Shaping a minibinder for a Burkholderia DUF2345 protein

The target is a DUF2345 domain-containing protein from Burkholderia, and the sequence used here may be a single domain of it. The binding site consists mainly of two stretches of beta strand and their neighboring loops. All structures and outcomes below come from computation, and no binding has been measured in an experiment.

Target sequence: MSQNDDTQIDSAKNIQFTAAEGKITGMANDQVVFTTSGGAYLKLHGSDIELGCPGNFTVKSAGHSWQGPASMSTDMPKFDHAPLGRVPKLVRASDGNPIEGYVGEIHKSSGEIVNGQTDSAGTMAPIDHNQFEQVVVKFFKKDA

Starting binder: SEDEIFVVLLHLGADGKIDPPLFVQASGKPDTFVEVKVEDDGKVVKVKVSEIDENGKVIKDLIQVEFIQVN

The 71-residue binder pairs its first strand with the target's Glu133 to Phe139, and its fifth with the target's Val87 to Ala93. Each step makes one or more swaps in the binder and is compared with the parent sequence, meaning the best design so far.

1. Problem: What does Ile5 to Phe do? Ile5, in the first strand, only grazes the target's Phe139 and Phe140. Solution: The variant ranks level with the parent sequence, which stays. The new ring rests against the target's Phe140, but this aromatic contact apparently adds little.

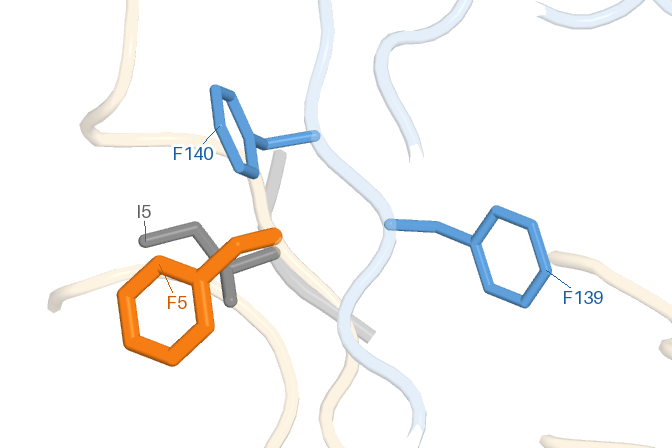
Ile5 to Phe beside the target's Phe139 and Phe140, with the old side chain gray, the new one orange and target residues blue. Each close-up shows one of several predicted models, with close polar atoms joined by dashes; the text follows the consensus of the predictions, so the two can differ.

2. Problem: How does Phe6 to Tyr fare? This first-strand residue forms a backbone hydrogen bond with the target's Phe139. Solution: The prediction hardly moves, and the swap is dropped. Tyr keeps the bond, which uses main-chain atoms and is probably indifferent to an added hydroxyl.

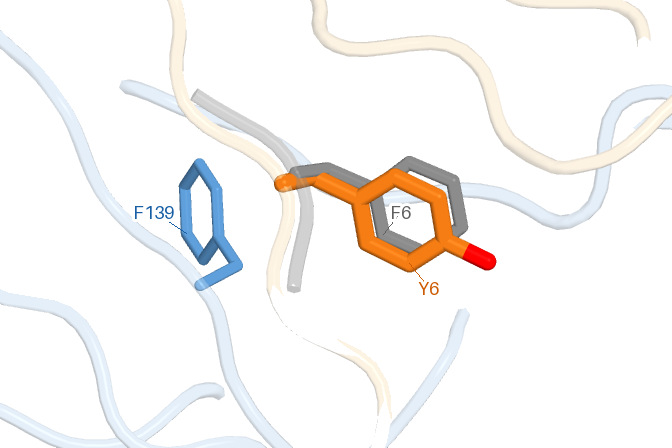
Phe6 to Tyr, with the target's Phe139.

3. Problem: What follows from Phe67 to Met, in the fifth strand? Phe67 lies against the target's Arg86, Pro88, Ile127 and Val137, and its backbone hydrogen-bonds to Arg86. Solution: The two rank about equally, so Phe stays. Met retains the target's Arg86 and Pro88 but loses Ile127 and Val137. Elsewhere, binder Asp3 gains a salt bridge to target Lys141, while binder Leu12 loses a backbone bond. A flexible hydrophobic side chain seems an adequate substitute.

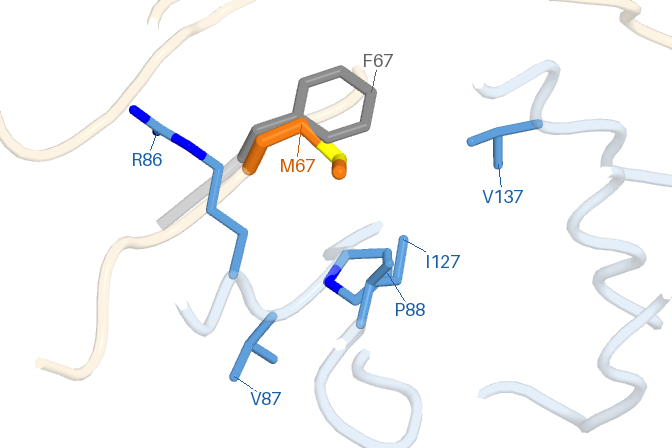
Phe67 to Met among the target's Arg86, Pro88, Ile127 and Val137.

4. Problem: What about Lys17 to Phe? This loop lysine just brushes the target's Arg86. Solution: Neither version comes out ahead, and the parent sequence stands. Phe is equally peripheral, so removing a positive charge near the arginine seems to matter little.

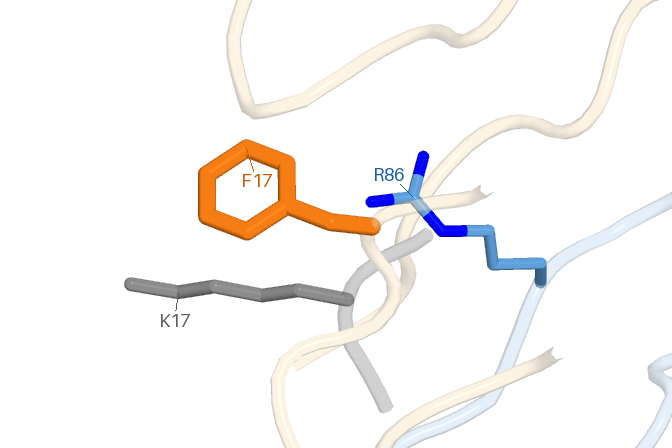
Lys17 to Phe near the target's Arg86.

5. Problem: How do Val8 to Phe, Leu10 to Ala, Lys17 to Arg and Glu66 to Lys act together? Val8, Leu10 and Glu66 make backbone bonds with the target's Val137, Val135 and Lys89 respectively, while Lys17 skims its Arg86. Solution: The set ranks worse and is discarded, with no reliable placement of the binder. Resizing two strand residues could disturb their fit, and Lys66 could repel the target's Lys89, but no single cause is isolated.

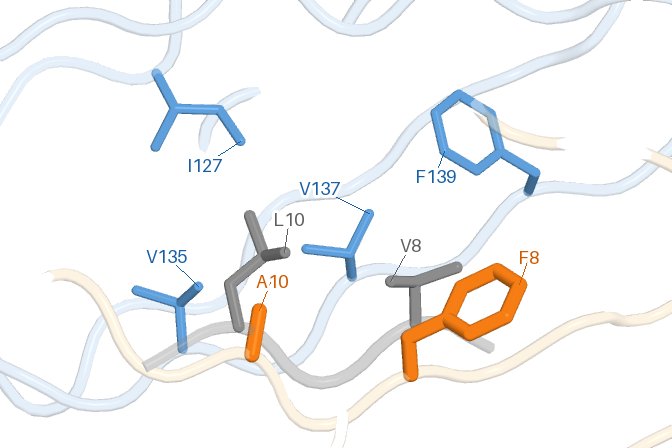
Val8 to Phe and Leu10 to Ala, with the target's Ile127, Val135, Val137 and Phe139.

6. Problem: What happens with Ser1 to Asp? The binder's first residue hydrogen-bonds to the target's Asp143. Solution: The ranking is essentially unchanged, and Ser stays. The variant's binding position is uncertain, so the contacts cannot tell us whether the two acids ever meet.

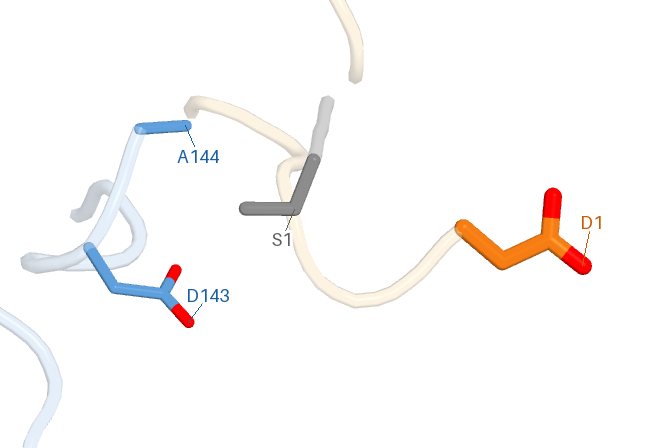
Ser1 to Asp, laid onto the parent's pose near the target's Asp143 and Ala144.

7. Problem: What comes of Leu12 to Asp, Lys17 to Leu, Leu62 to Tyr and Gln69 to Met? Leu12 leans on the target's His129 and pairs with its Glu133 backbone, and Leu62 pairs with its Ala93. Lys17 and Gln69 lie at the fringe of its Arg86. Solution: This combination is expected to hurt and is set aside. No trustworthy complex emerges. Putting a charge in place of the hydrophobic Leu12 is a plausible cause, though the other swaps may contribute.

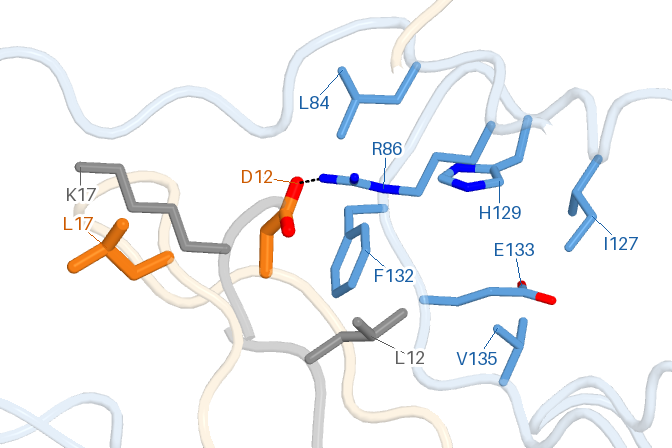
Leu12 to Asp and Lys17 to Leu, with target residues including Arg86, Ile127, His129 and Glu133.

8. Problem: How does Lys43 to Leu play out? This fourth-strand residue hydrogen-bonds through its backbone to the target's Arg86. Solution: It is a tie in the prediction, so the parent sequence remains. Leu makes the same bond, suggesting that the side chain is secondary. Binder Gln69 also gains contact with that arginine, while binder Leu9 loses the target's Val136.

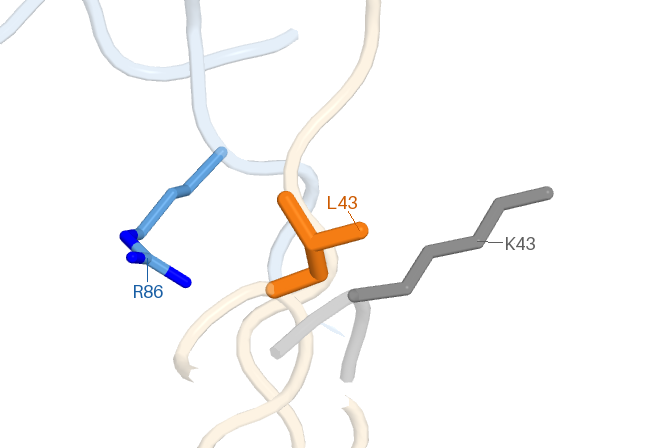
Lys43 to Leu beside the target's Arg86.

9. Problem: What is the effect of Ile5 to Ser, Phe6 to Tyr, Ile63 to Val and Val65 to Met? Ile5 grazes the target's Phe139 and Phe140, and Phe6 pairs with its Phe139 backbone. In the fifth strand, Ile63 touches the target's Leu90 and Ile99, and Val65 its Phe139. Solution: The variant ranks better and becomes the parent sequence. Ser5 now meets the target's Phe140, Tyr6 keeps its bond, Val63 retains only Leu90, and Met65 stays against Phe139. The longer, pliable Met may fit that ring better, but the credit belongs to the group. Tyr6 alone makes no difference in step 2.

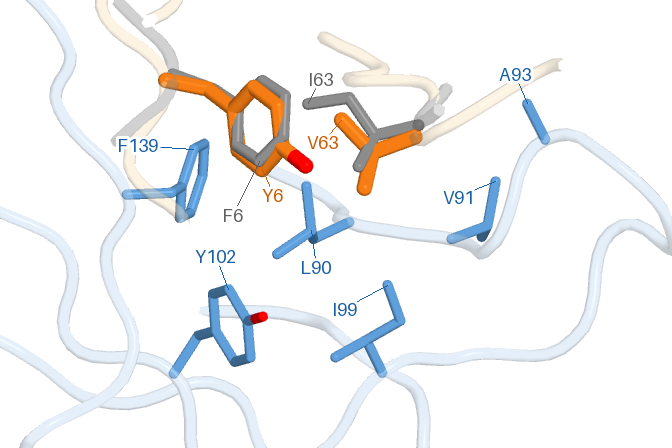
Ile63 to Val and Phe6 to Tyr, with target residues including Leu90, Ile99 and Phe139.

10. Problem: Where do Leu9 to Glu, Ile18 to Val, Leu22 to Met and Gln69 to Ala lead? Leu9 and Leu22 lightly touch the target around Gln134. Loop residue Ile18 rests on the target's Arg86, which Gln69 only skirts. Solution: The result ranks about the same and is not kept. Glu9 contacts the target's Val136, Val18 keeps Arg86, Ala69 meets Pro83, and Met22 has no lasting contact. These positions may be tolerant, or their effects may cancel.

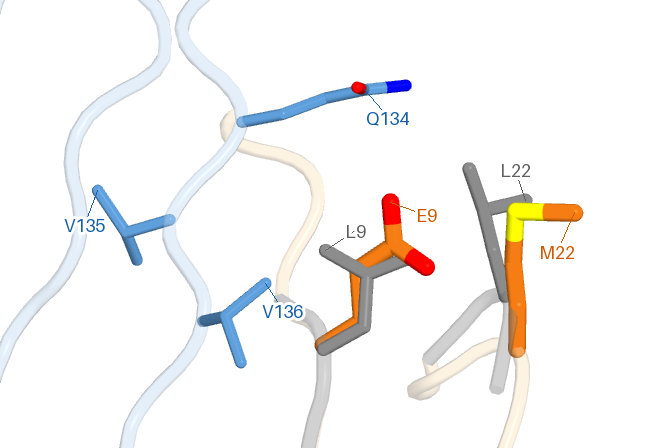
Leu9 to Glu and Leu22 to Met, with the target's Gln134, Val135 and Val136.

11. Problem: What does Gly13 to Phe change? In the loop after the first strand, Gly13 makes only faint contact with the target's His129 and Phe132. Solution: The variant comes out far ahead in the prediction and is the new parent sequence. Phe13 lies against the target's Phe132 and makes a backbone hydrogen bond to His129. Binder Leu9 also picks up the target's Gln134. The ring probably covers hydrophobic surface that glycine leaves bare, and it may stiffen the loop.

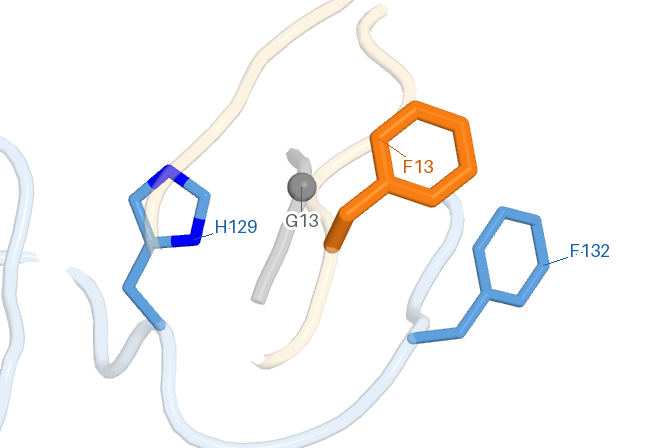
Gly13 to Phe beside the target's His129 and Phe132.

12. Problem: How does Val45 to Leu compare? Val45, in the fourth strand, scarcely reaches the target's Arg86. Solution: The swap is expected to help and is carried forward. Leu is just as marginal to the interface, and binder Ser5 loses its hold on the target's Phe140, so the contacts do not explain the gain. Better packing within the binder is one possibility.

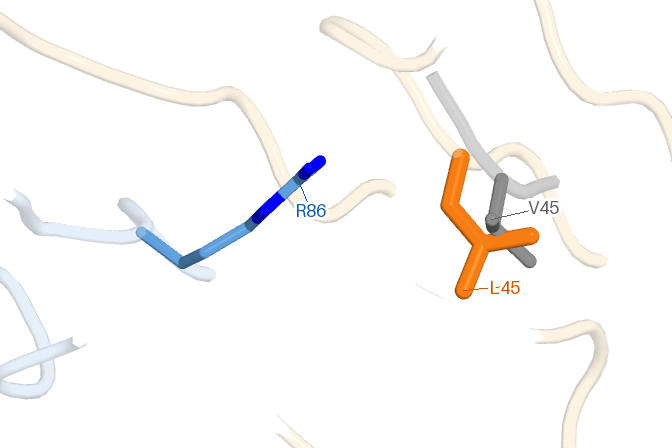
Val45 to Leu near the target's Arg86.

13. Problem: What results from Ser1 to Val, Tyr6 to Met, Gly16 to Leu and Gln64 to Met? Ser1 brushes the target's tail, and Tyr6 pairs with its Phe139. Gly16 makes a backbone bond to the target's Arg86, while Gln64 both pairs with and leans on its Val91. Solution: The variant ranks far worse and is rejected. Its docking is too uncertain to read. Leu may not suit a loop shape that Gly16 allows, but any of these swaps could be responsible.

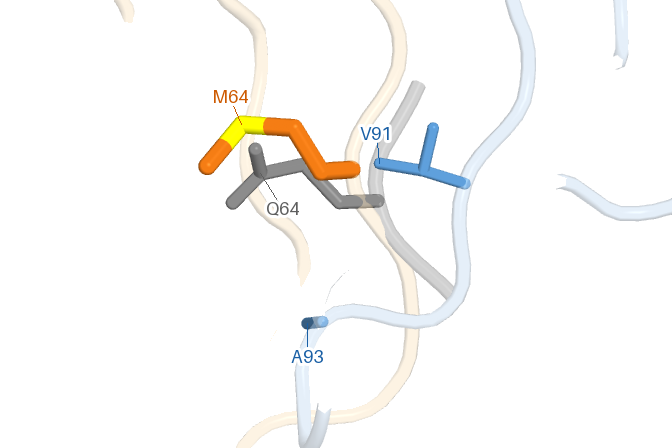
Gln64 to Met, with the target's Val91 and Ala93.

14. Problem: What about Ser5 to Glu? Ser5 now only skims the target's Lys138, Phe139 and Phe140. Solution: The ranking holds steady, and Ser is retained. Glu settles against the target's Phe140, as Phe does in step 1. Such different side chains making so little difference suggests a permissive position.

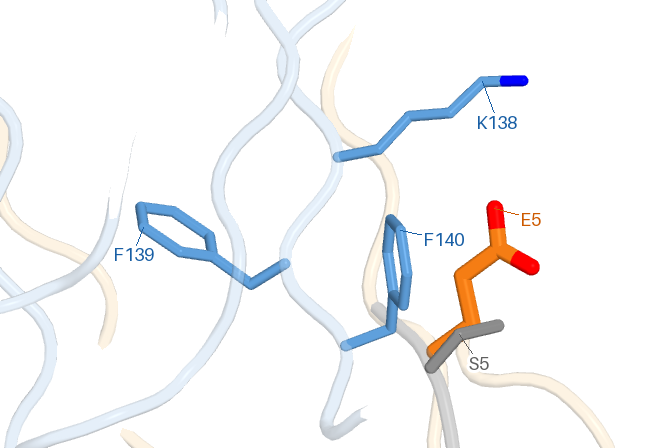
Ser5 to Glu near the target's Lys138, Phe139 and Phe140.

15. Problem: How do Leu9 to Val, Leu12 to Gln, Ala14 to Gly and Asp61 to Glu fare? Leu9 touches the target's Gln134 and Val136. Leu12 nestles among its Ile127, His129 and Val135 and pairs with Glu133. Ala14 meets the target's Gln131, and Asp61 its Ala93 and Ser94. Solution: The set falls far behind in the prediction and is dropped. Gln12 keeps the target's His129 and bonds to Arg86, but loses Ile127, Val135 and the Glu133 pairing. Val9 and binder His11 lose the target's Gln134, Gly14 loses Gln131, and Glu61 keeps its contacts. As in step 7, a polar residue at binder position 12 is a suspect, though never tested alone.

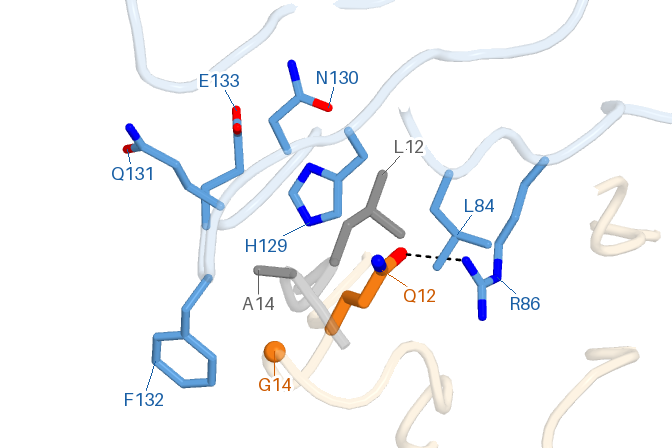
Leu12 to Gln and Ala14 to Gly, with target residues including Arg86, His129, Gln131 and Glu133.

16. Problem: What does Ala14 to Asn do? This loop alanine sits against the target's Gln131. Solution: The variant ranks alongside the parent sequence, which stays. Asn keeps the same contact, so this polar edge seems to have room for an amide without rewarding it.

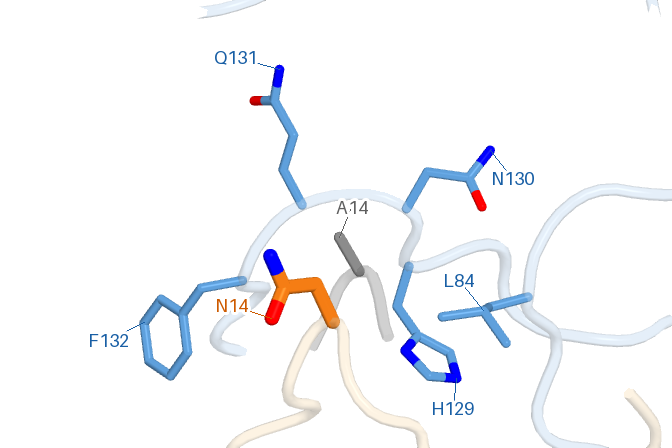
Ala14 to Asn, with the target's His129, Asn130, Gln131 and Phe132.

17. Problem: What happens with Phe13 to Gly? Phe13 covers the target's Phe132 and makes a backbone bond to its His129. Solution: The reversal ranks far worse, so Phe stays. Gly keeps the bond but loses the target's Phe132, and binder Leu9 and Leu12 lose the target's Gln134 and Ile127 respectively. Because the bond survives, the ring is the likely source of the gain in step 11.

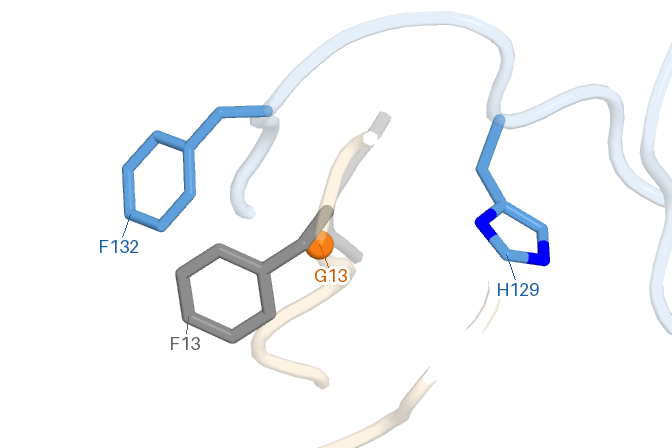
Phe13 to Gly beside the target's His129 and Phe132.

18. Problem: How does Phe67 to Lys turn out? Phe67 rests on the target's Arg86, Pro88 and Val137, with a backbone bond to Arg86. Solution: Lys comes out far behind in the prediction and is not adopted. The binder has no dependable placement. Since the similarly long but uncharged Met is tolerated in step 3, the likely trouble is a positive charge in a hydrophobic patch beside an arginine.

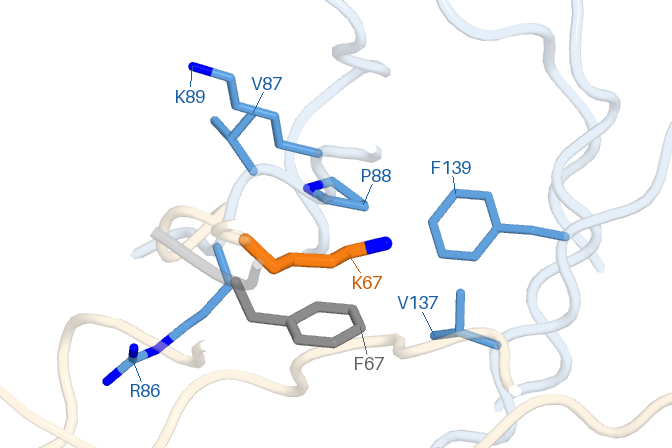
Phe67 to Lys, laid onto the parent's pose among target residues including Arg86, Pro88 and Val137.

The best design is the parent sequence from step 12, which ranks far better than the start and has a confidently predicted interface. It carries Ile5 to Ser, Phe6 to Tyr, Gly13 to Phe, Val45 to Leu, Ile63 to Val and Val65 to Met.

Final binder: SEDESYVVLLHLFADGKIDPPLFVQASGKPDTFVEVKVEDDGKVLKVKVSEIDENGKVIKDLVQMEFIQVN

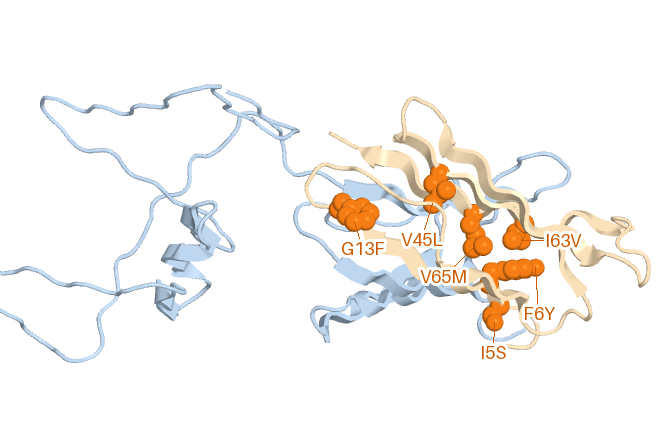
The whole final complex, with the target pale blue, the binder pale orange and side chains that differ from the start as orange spheres.

So what does this target want? The predictions favor a binder that pairs backbones along both stretches of the site. Binder positions 6, 8, 10 and 12 pair with the target's Phe139 through Glu133, and positions 62, 64, 66, 68 and 70 with its Ala93 through Gly85. Further binder backbone groups, at 16, 42, 43 and 67, hold the target's Arg86.

Among side chains, the clearest predicted preferences are an aromatic ring at binder position 13, against the target's Phe132, and an uncharged hydrophobic residue at 67, either Phe or Met. Leu is favored over Val at 45 for unclear reasons. Leu12, Val63 and Met65 supply hydrophobic contacts, though the evidence for them comes only from grouped swaps. Binder positions 5, 14, 17 and 43 tolerate the single swaps tried there.

The predictions argue against Gly at binder position 13, Lys at 67 and, less certainly, a polar or charged residue at 12.